# A minibinder on the N-terminal helix of a Rhodococcus NTF2 family protein

The surface covered by this binder is the N-terminal helix of a nuclear transport factor 2 family protein from Rhodococcus. Leucines and a valine form a nonpolar stripe along it, bordered by charged side chains. The structures and binding effects described here all come from computation, not experiment.

Target sequence: MSDHALLARLELLEGRVGELEDHRDITQLIAFIGPACDSGAADAFADRFLPDGVYNVGARAFVGSDQVRKVVAEGRHLEYMAAGCAHLMTPPHIEVDGDRAVAVNYTVLAIHSTETELWEPRRVSANRWMLRRVDGAWKVQDRSIDVLDGSASARELLGAVLGASNVF

Starting minibinder, 85 residues: HELIEILKRIVRLLQILIANMSSGDPEEAMEEAEVLIEVIEELIEEIENSDDFKGDEEVEEIIEELKELLEYLQERLKELQKQMR

Modelled complex:
């Protein structure tokens, strides 16, 4: 048996298993974001982003770890937590290319209302995630969000990765 | 020796891939099974035709494990084909 032929088979199979691991790891990263946000774990939330990572919400961007932390630690999110909130993340569609990946999914923000005694969906958003593997861990380089309110921009955000042969 | 350790790693990777075959899409599962069957069949043939491995007890155990994986995949492929009809 040729060493080159055997090593080529090993490399092929390692690549296929690596694809499974990448999908699992990215899915877990995205699933972690909602609980981290809703529990007020600002450091854990920000740690899933690269140090220069961006959380882009349309007209506003949180650039870098300190600003990304503030998404959870400050402002209206504290009011949502006090009422009771859940940022429900759907399973993502993921495309991996080496140490880079793109994912899309939805977030449903549900808020508890003491007036109605119900949990009400406040908004539904499209997410596009740009991810990099750094030191064996997947991290968010850019998370872009747009509200699904009928605007073309939210549909474009979801559609840009679907049907593209290579976003990177 | 190094070749035997590579073979052991390949068997472990095959076990992982088989354990993680698609569960909700029979067409995708069939394609995965067909690829893995071909890989295993070629690997067994290459090992059995290699003078480097003749008489080695560890290699004989590897061949037996590969044959068990092959039988599992062949049965699974037949089951999936029935689901598609």
């Amino acid at each position: 048996m040729s060493d080159h032929a055997l090593l080529a088979r090993l490399e092929l199979l390692e690549g296929r298993v690596g694809e499974l691991e990448d999908h699992r790891d990215i899915t877990q990263l995205i699933a972690f974001i909602g609980p981290a946000c809703d529990s007020g774990a600002a450091d854990a939330f920000a740690d899933r982003f690269l140090p220069d990572g961006v959380y882009n919400v349309g007209a506003r961007a949180f650039v870098g770890s300190d600003q990304v932390r503030k998404v959870v630690a400050e402002g209206r999110h504290l009011e949502y937590m006090a009422a009771g909130c859940a940022h429900l993340m759907t399973p993502p569609h993921i495309e991996v290319d080496g140490d880079r990946a793109v994912a899309v999914n939805y977030t449903v923000l549900a808020i508890h209302s003491t007036e109605t005694e119900l949990w009400e969906p406040r908004r539904v958003s499209a997410n596009r995630w740009m991810l990099r593997r750094v030191d064996g861990a997947w991290k968010v380089q850019d998370r872009s969000i747009d509200v699904l309110d009928g605007s073309a921009s939210a549909r474009e955000l979801l559609g840009a990765v679907l049907g593209a042969s290579n976003v990177f | 020796h190094e070749l035997i350790e590579i073979l052991k790693r390949i068997v472990r990777l095959l076990q992982i891939l088989i354990a993680n075959m698609s569960s909700g899409d029979p067409e995708e599962a069939m394609e995965e099974a067909e690829v893995l069957i071909e890989v295993i069949e070629e690997l067994i043939e290459e090992i059995e035709n290699s003078d480097d491995f003749k008489g080695d007890e560890e290699v004989e155990e590897i061949i037996e494990e590969l044959k068990e994986l092959l039988e599992y995949l062949q049965e699974r492929l037949k089951e999936l084909q029935k689901q598609m009809r």

At the outset, the binder's first helix lays L3, I6, L7, I10, L13, L14, I16, L17 and N20 along the stripe, which runs through target L6, L7, L10, L13, V17 and L20. Binder R9 forms a salt bridge with target E14, while E42 and E46 on the second helix pair with target R9. Binder E46, I47, S50 and F53 gather around target M1.

Each design edits the parent sequence, meaning the best one so far. Residues belong to the binder unless marked as the target's.

## Around target M1, L6 and R9

Design 1 makes the edits L3M, L17V, E46Y and I47V, which seem to leave predicted complex formation about unaffected relative to the parent sequence. The shorter V17 keeps target R16 but loses target V17, V47 withdraws from target M1, and M3 only grazes the target. Y46 trades the salt bridge with target R9 for nonpolar contact with target L6 and a hydrogen bond to target D3, while E32 gains a salt bridge with target R16. Gains and losses may cancel, and the parent sequence stays.

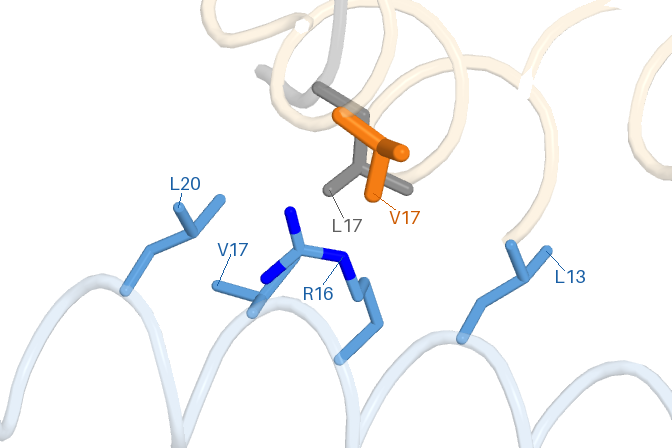
L17V near target L13, R16, V17 and L20, with the old side chain gray, the new one orange and target residues blue. These views use one predicted model apiece and draw its polar contacts as dashes; some don't hold up in repeat predictions, and the text doesn't count them.

Design 2, the L7M, I10Q, E42R and E46D variant, is predicted to perform far worse than the parent sequence. M7 and D46 preserve the old contacts. Q10 hydrogen-bonds to the backbone of target L6, but puts a polar amide against target L10 and L13, and R42 replaces a salt bridge to target R9 with a like charge. Polar burial and repulsion are both plausible costs.

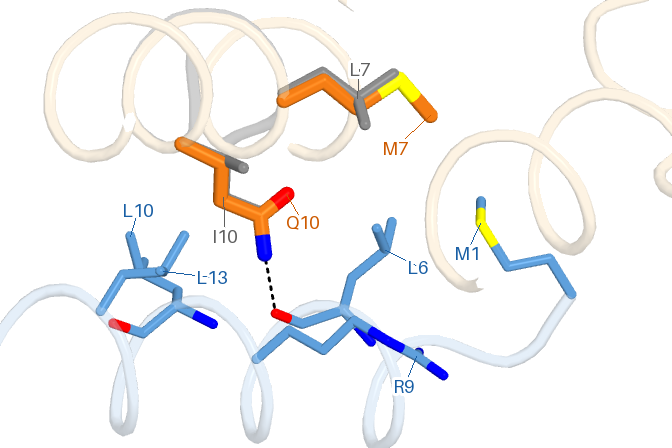
I10Q and L7M with target M1, L6, R9, L10 and L13.

In design 3, L7F, R9L, S50V and F53L yield a binder expected to grip the target less firmly than the parent sequence. F7 reaches target M1 as well as target L6, but V50 loses the hydrogen bond to the target M1 backbone and L53 lets go of that residue. L9 still touches target L10 but cannot pair with target E14. These losses probably outweigh the added aromatic contact.

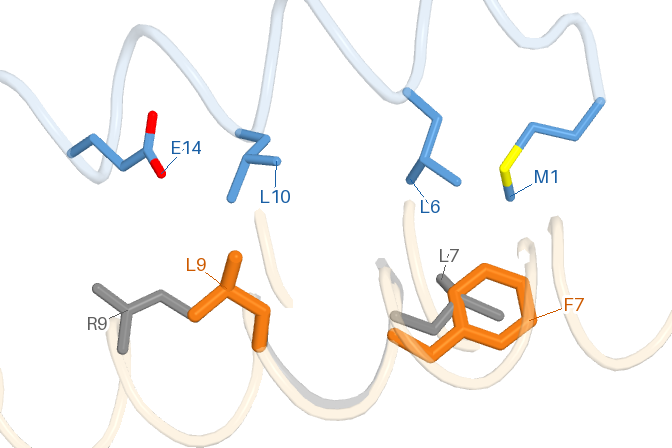
R9L and L7F beside target M1, L6, L10 and E14.

As a result of R9E, L14F, E46L and F53L in design 4, much predicted affinity is lost. The complex cannot be modelled reliably, so any explanation rests on the parent's contacts. There, E9 would face the like charge of target E14, and L46 could not pair with target R9.

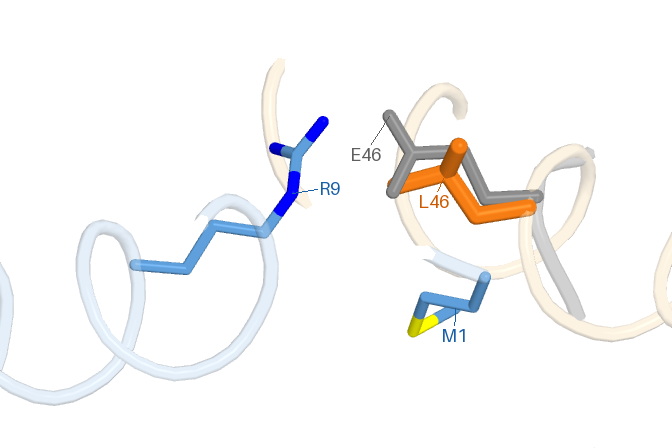
E46L near target M1 and R9, with the variant laid onto the parent's pose.

## Along the leucine stripe

Design 5 combines L3Y, R9K, I10Q and L17F, which seem to strongly disfavor complex formation in the prediction. No dependable arrangement emerges. Lysine keeps the charge at position 9, but glutamine again replaces an isoleucine lying against target L10 and L13, and rings replace leucines near target L6 and V17. The recurrence of I10Q makes it a suspect without isolating it.

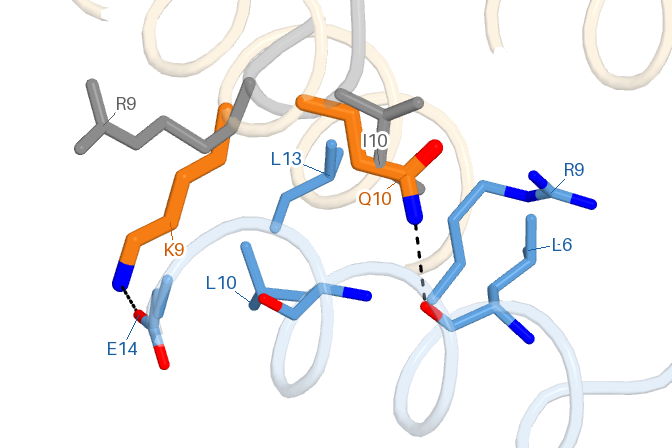
I10Q and R9K with target L6, R9, L10, L13 and E14.

Design 6, carrying L7F, I10L, N20L and L43V, is predicted to perform better against the target than the parent sequence. The binder shifts on the helix. Where N20 touched only target L20, the new leucine also lies against target E21 and R24, whose side chains have nonpolar stems that can suit it. V43 settles against target L6, which L43 only brushed, while F7 leaves the interface and L10 keeps just a light touch on target L10.

Elsewhere, I16 reaches target E21, E28 meets target L20 and E32 meets target L13, as L3 and I6 release target L6. The gain may come from this broader seating farther along the helix. All four edits are carried forward in the new parent sequence.

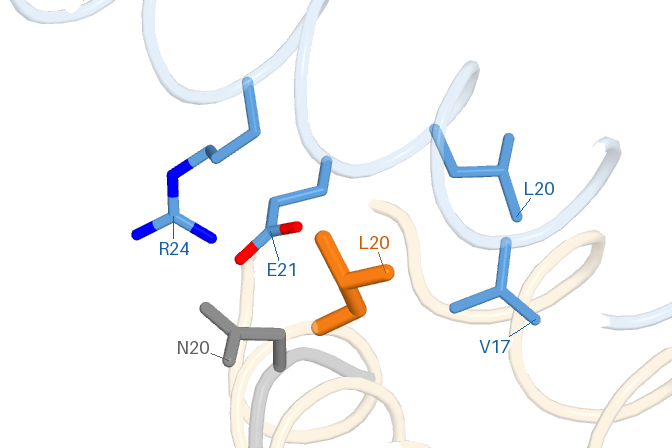
N20L among target V17, L20, E21 and R24, with the old binder laid onto the new pose.

## Around target L13, R16 and L20

In design 7, I16L, L20D, E32D and E46T yield a binder with a much weaker predicted grip than the parent sequence. It adopts another pose, in which none of the edited residues holds the target. D20 puts a charge where leucine covered target L20. E32 had lain along target L13, R16 and V17 and formed a salt bridge with that arginine, a reach the shorter aspartate may lack. T46 removes an acid close to target D3, but any benefit is hidden.

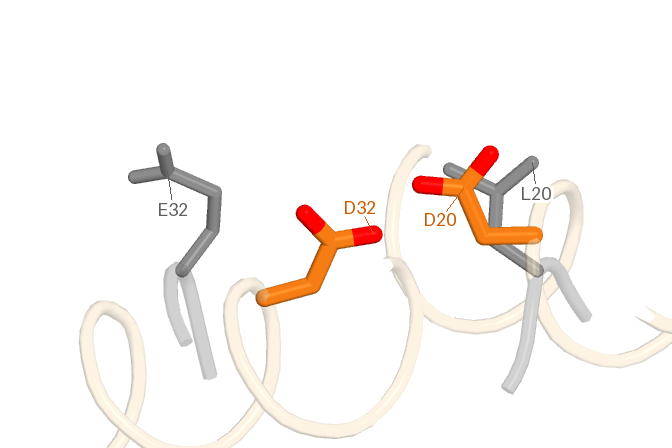
E32D and L20D, with the old binder laid onto the new pose and no target residue near enough to draw.

With L10M, L13F, E32D and V35I in design 8, a great deal of computed affinity is lost. The binder's placement is uncertain. In the parent, L13 nestles against target L13, E14 and V17, and V35 also meets target L13. Enlarging both may crowd the middle of the interface, though E32D is again present.

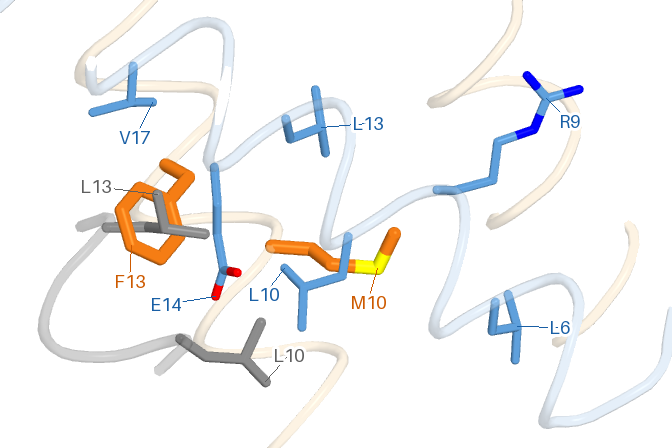
L13F and L10M facing target L6, R9, L10, L13, E14 and V17.

Relative to the parent sequence, L17F, L20V, E32D and E38L in design 9 are predicted to disfavor complex formation heavily. No trustworthy structure results. L38 cannot keep the salt bridge that E38 makes with target R9, and V20 offers less reach toward target L20, E21 and R24. Either could add to the effects of a shorter acid at 32 and a bulky ring beside target V17.

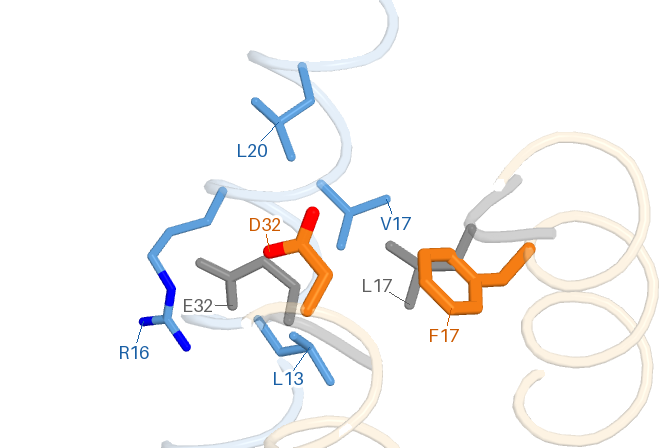
E32D and L17F near target L13, R16, V17 and L20, with the variant laid onto the parent's pose.

Design 10, the L20R, E32K, E46K and F53L variant, performs far worse than the parent sequence in the calculation. Its pose is unresolved. In the parent's arrangement, R20 would approach target R24 and K32 would face target R16, so repulsion is a likely cause. K46 might complement target D3, and F53 had no lasting contact to lose.

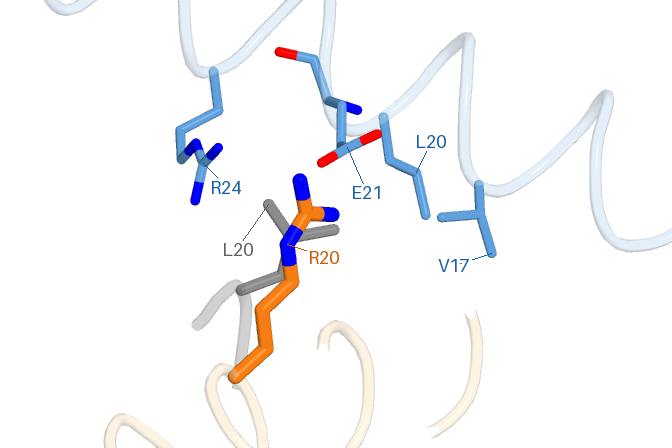
L20R with target V17, L20, E21 and R24.

## The flanks of the stripe

In design 11, R12W, A19N, V35S and V43L yield a binder expected to hold the target far less firmly. The model gives it no reliable position. W12 forfeits the parent's salt bridge from R12 to target E21, and S35 offers a small hydroxyl where valine covered target L13. Leucine at 43 may also fit the shifted pose less well than valine does against target L6.

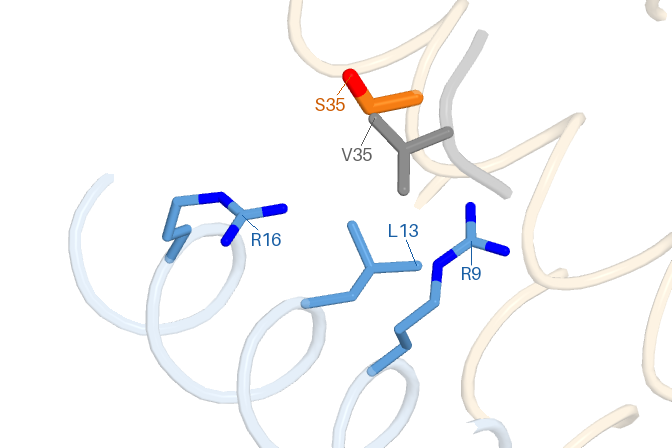
V35S near target R9, L13 and R16, with the variant laid onto the parent's pose.

Following I6M, A19P, E28I and E42K in design 12, predicted affinity falls steeply. The docking is too uncertain to read. The parent's I6 and E28 touch target L7 and L20, respectively, and both replacements are nonpolar. More likely culprits are P19, which can disrupt the first helix, and K42, which turns a partner of target R9 into a like charge.

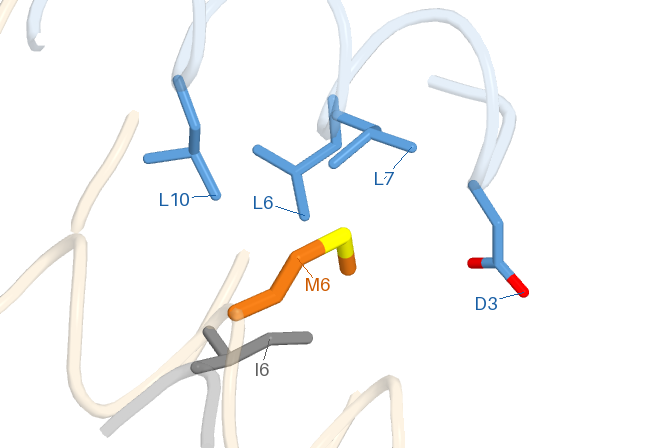
I6M beside target D3, L6, L7 and L10.

Design 13 introduces I6Y, V35L, V39F and E46W, which seem to make modelled complex formation much less favorable than for the parent sequence. No credible pose is found. Every edit adds bulk, including at V39, which lightly touches target L6, R9, L10 and L13. That loose contact may not leave room for a ring, and together the larger side chains could hold the helices apart.

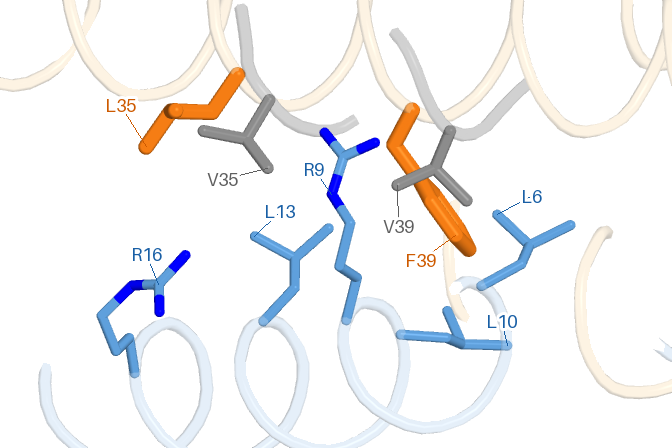
V39F and V35L near target L6, R9, L10, L13 and R16, with the variant laid onto the parent's pose.

## Toward target E21 and R24

Design 14, with L13V, I16R, S23Q and E28I, is predicted to perform worse than the parent sequence. R16 keeps the isoleucine's contacts with target V17 and E21 and adds a salt bridge to the latter. Q23 gains a hydrogen bond to target R24, and I28 still meets target L20. However, V13 no longer reaches target L13, E32 loses target L13 and V17, and E38 loses its bridge to target R9. Thinner packing at the center may outweigh the new polar bonds.

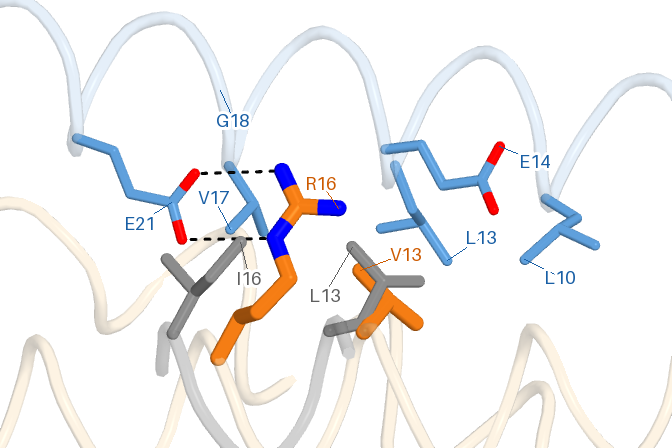
L13V and I16R with target L10, L13, E14, V17, G18 and E21.

In design 15, L20M, E32K, E38Q and E42Q yield a binder with a looser predicted grip than the parent sequence. It sits differently, with all four positions out of steady contact. The edits neutralize the acids paired with target R9, reverse the charge facing target R16 and replace the leucine covering target L20. Losing this charge complementarity plausibly dislodges the binder.

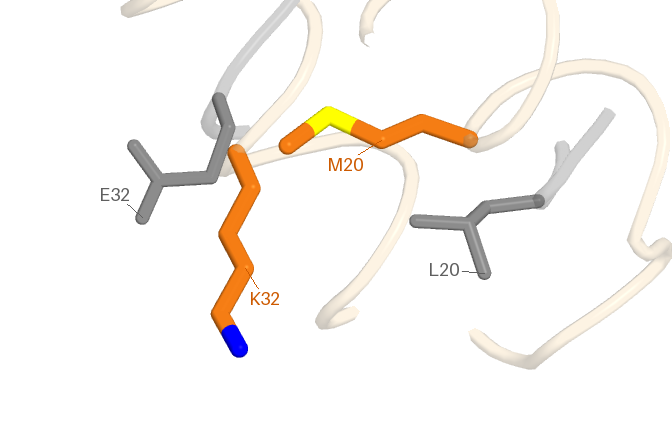
E32K and L20M, with the old binder laid onto the new pose and no target residue close enough to show.

As a result of L3M, I16R, L17V and A19D in design 16, predicted affinity is gained. R16 again lies against target V17 and E21 and forms a salt bridge with the glutamate. M3 reaches target D3, which L3 did not, while V17 only grazes target V17 and D19, like the alanine before it, only grazes target R24. S23 hydrogen-bonds to target R24, and I6 and L10 settle against target L6 and L10, respectively.

Design 14 shares the new bridge, and the same lost contacts at E32 and E38. Keeping binder L13 may therefore be what lets the arginine pay off here, although other edits also differ. This design becomes the parent sequence.

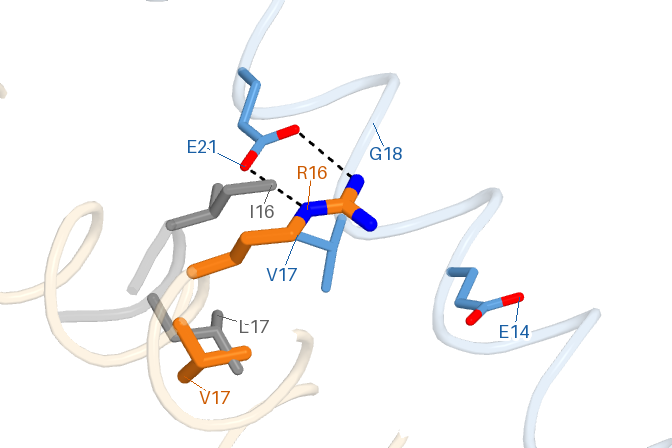
I16R and L17V near target E14, V17, G18 and E21.

Design 17 brings I6R, L20P, A29N and V43L, which are computed to disfavor complex formation strongly relative to the parent sequence. The binding arrangement is indeterminate. R6 would put a charge against target L6 and L7, while P20 removes the leucine spanning target L20, E21 and R24 and may distort the helix. N29 adds polarity near target L20, and L43 again replaces the valine against target L6.

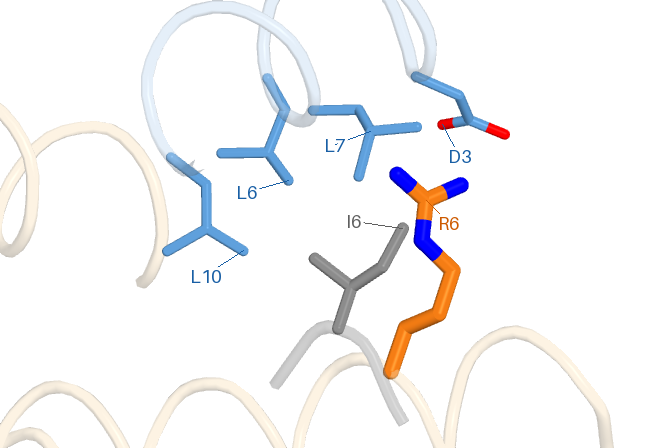
I6R beside target D3, L6, L7 and L10, with the variant laid onto the parent's pose.

## The interface as a whole

Design 16 is the best overall, with a confidently modelled interface and a predicted standing far above the start. It carries L7F, I10L, N20L and L43V from design 6, together with L3M, I16R, L17V and A19D.

Final sequence: HEMIEIFKRLVRLLQRVIDLMSSGDPEEAMEEAEVLIEVIEEVIEEIENSDDFKGDEEVEEIIEELKELLEYLQERLKELQKQMR

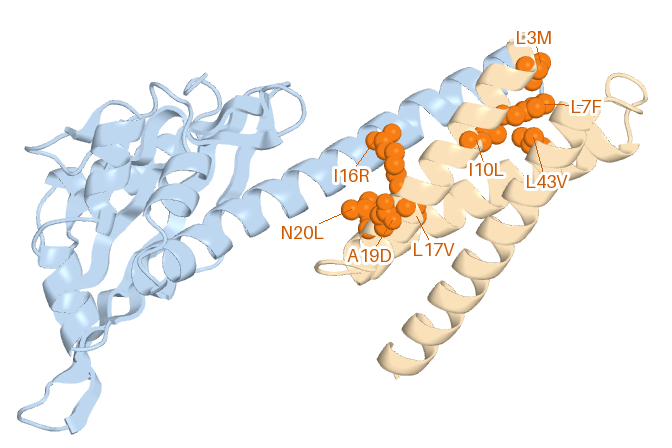
The final complex, with the target pale blue, the binder pale orange and side chains that differ from the start as orange spheres.

Because edits always come in groups, the lessons are inferences from recurring patterns. The predictions favor moderate-sized aliphatic side chains along the target's stripe: I6 and V43 at target L6, L10 at target L10, and L13, V35 and L36 around target L13. They also favor leucine at 20, spanning target L20, E21 and R24, since every design that replaces it fares worse.

Along the edges, they favor complementary charges with long reach: R9 for target E14, R16 for target E21 and E42 for target R9. Glutamate is also preferred at 32, beside target R16, although its final contact is packing rather than a salt bridge. Hydrogen bonds from S23 to target R24 and from E46 to the target M1 backbone secure the ends.

The predictions argue against polar groups in the stripe, extra bulk at 13, 35 and 39, a shorter side chain at 13, proline in the first helix, and like charges facing target R9, E14, R16 or R24.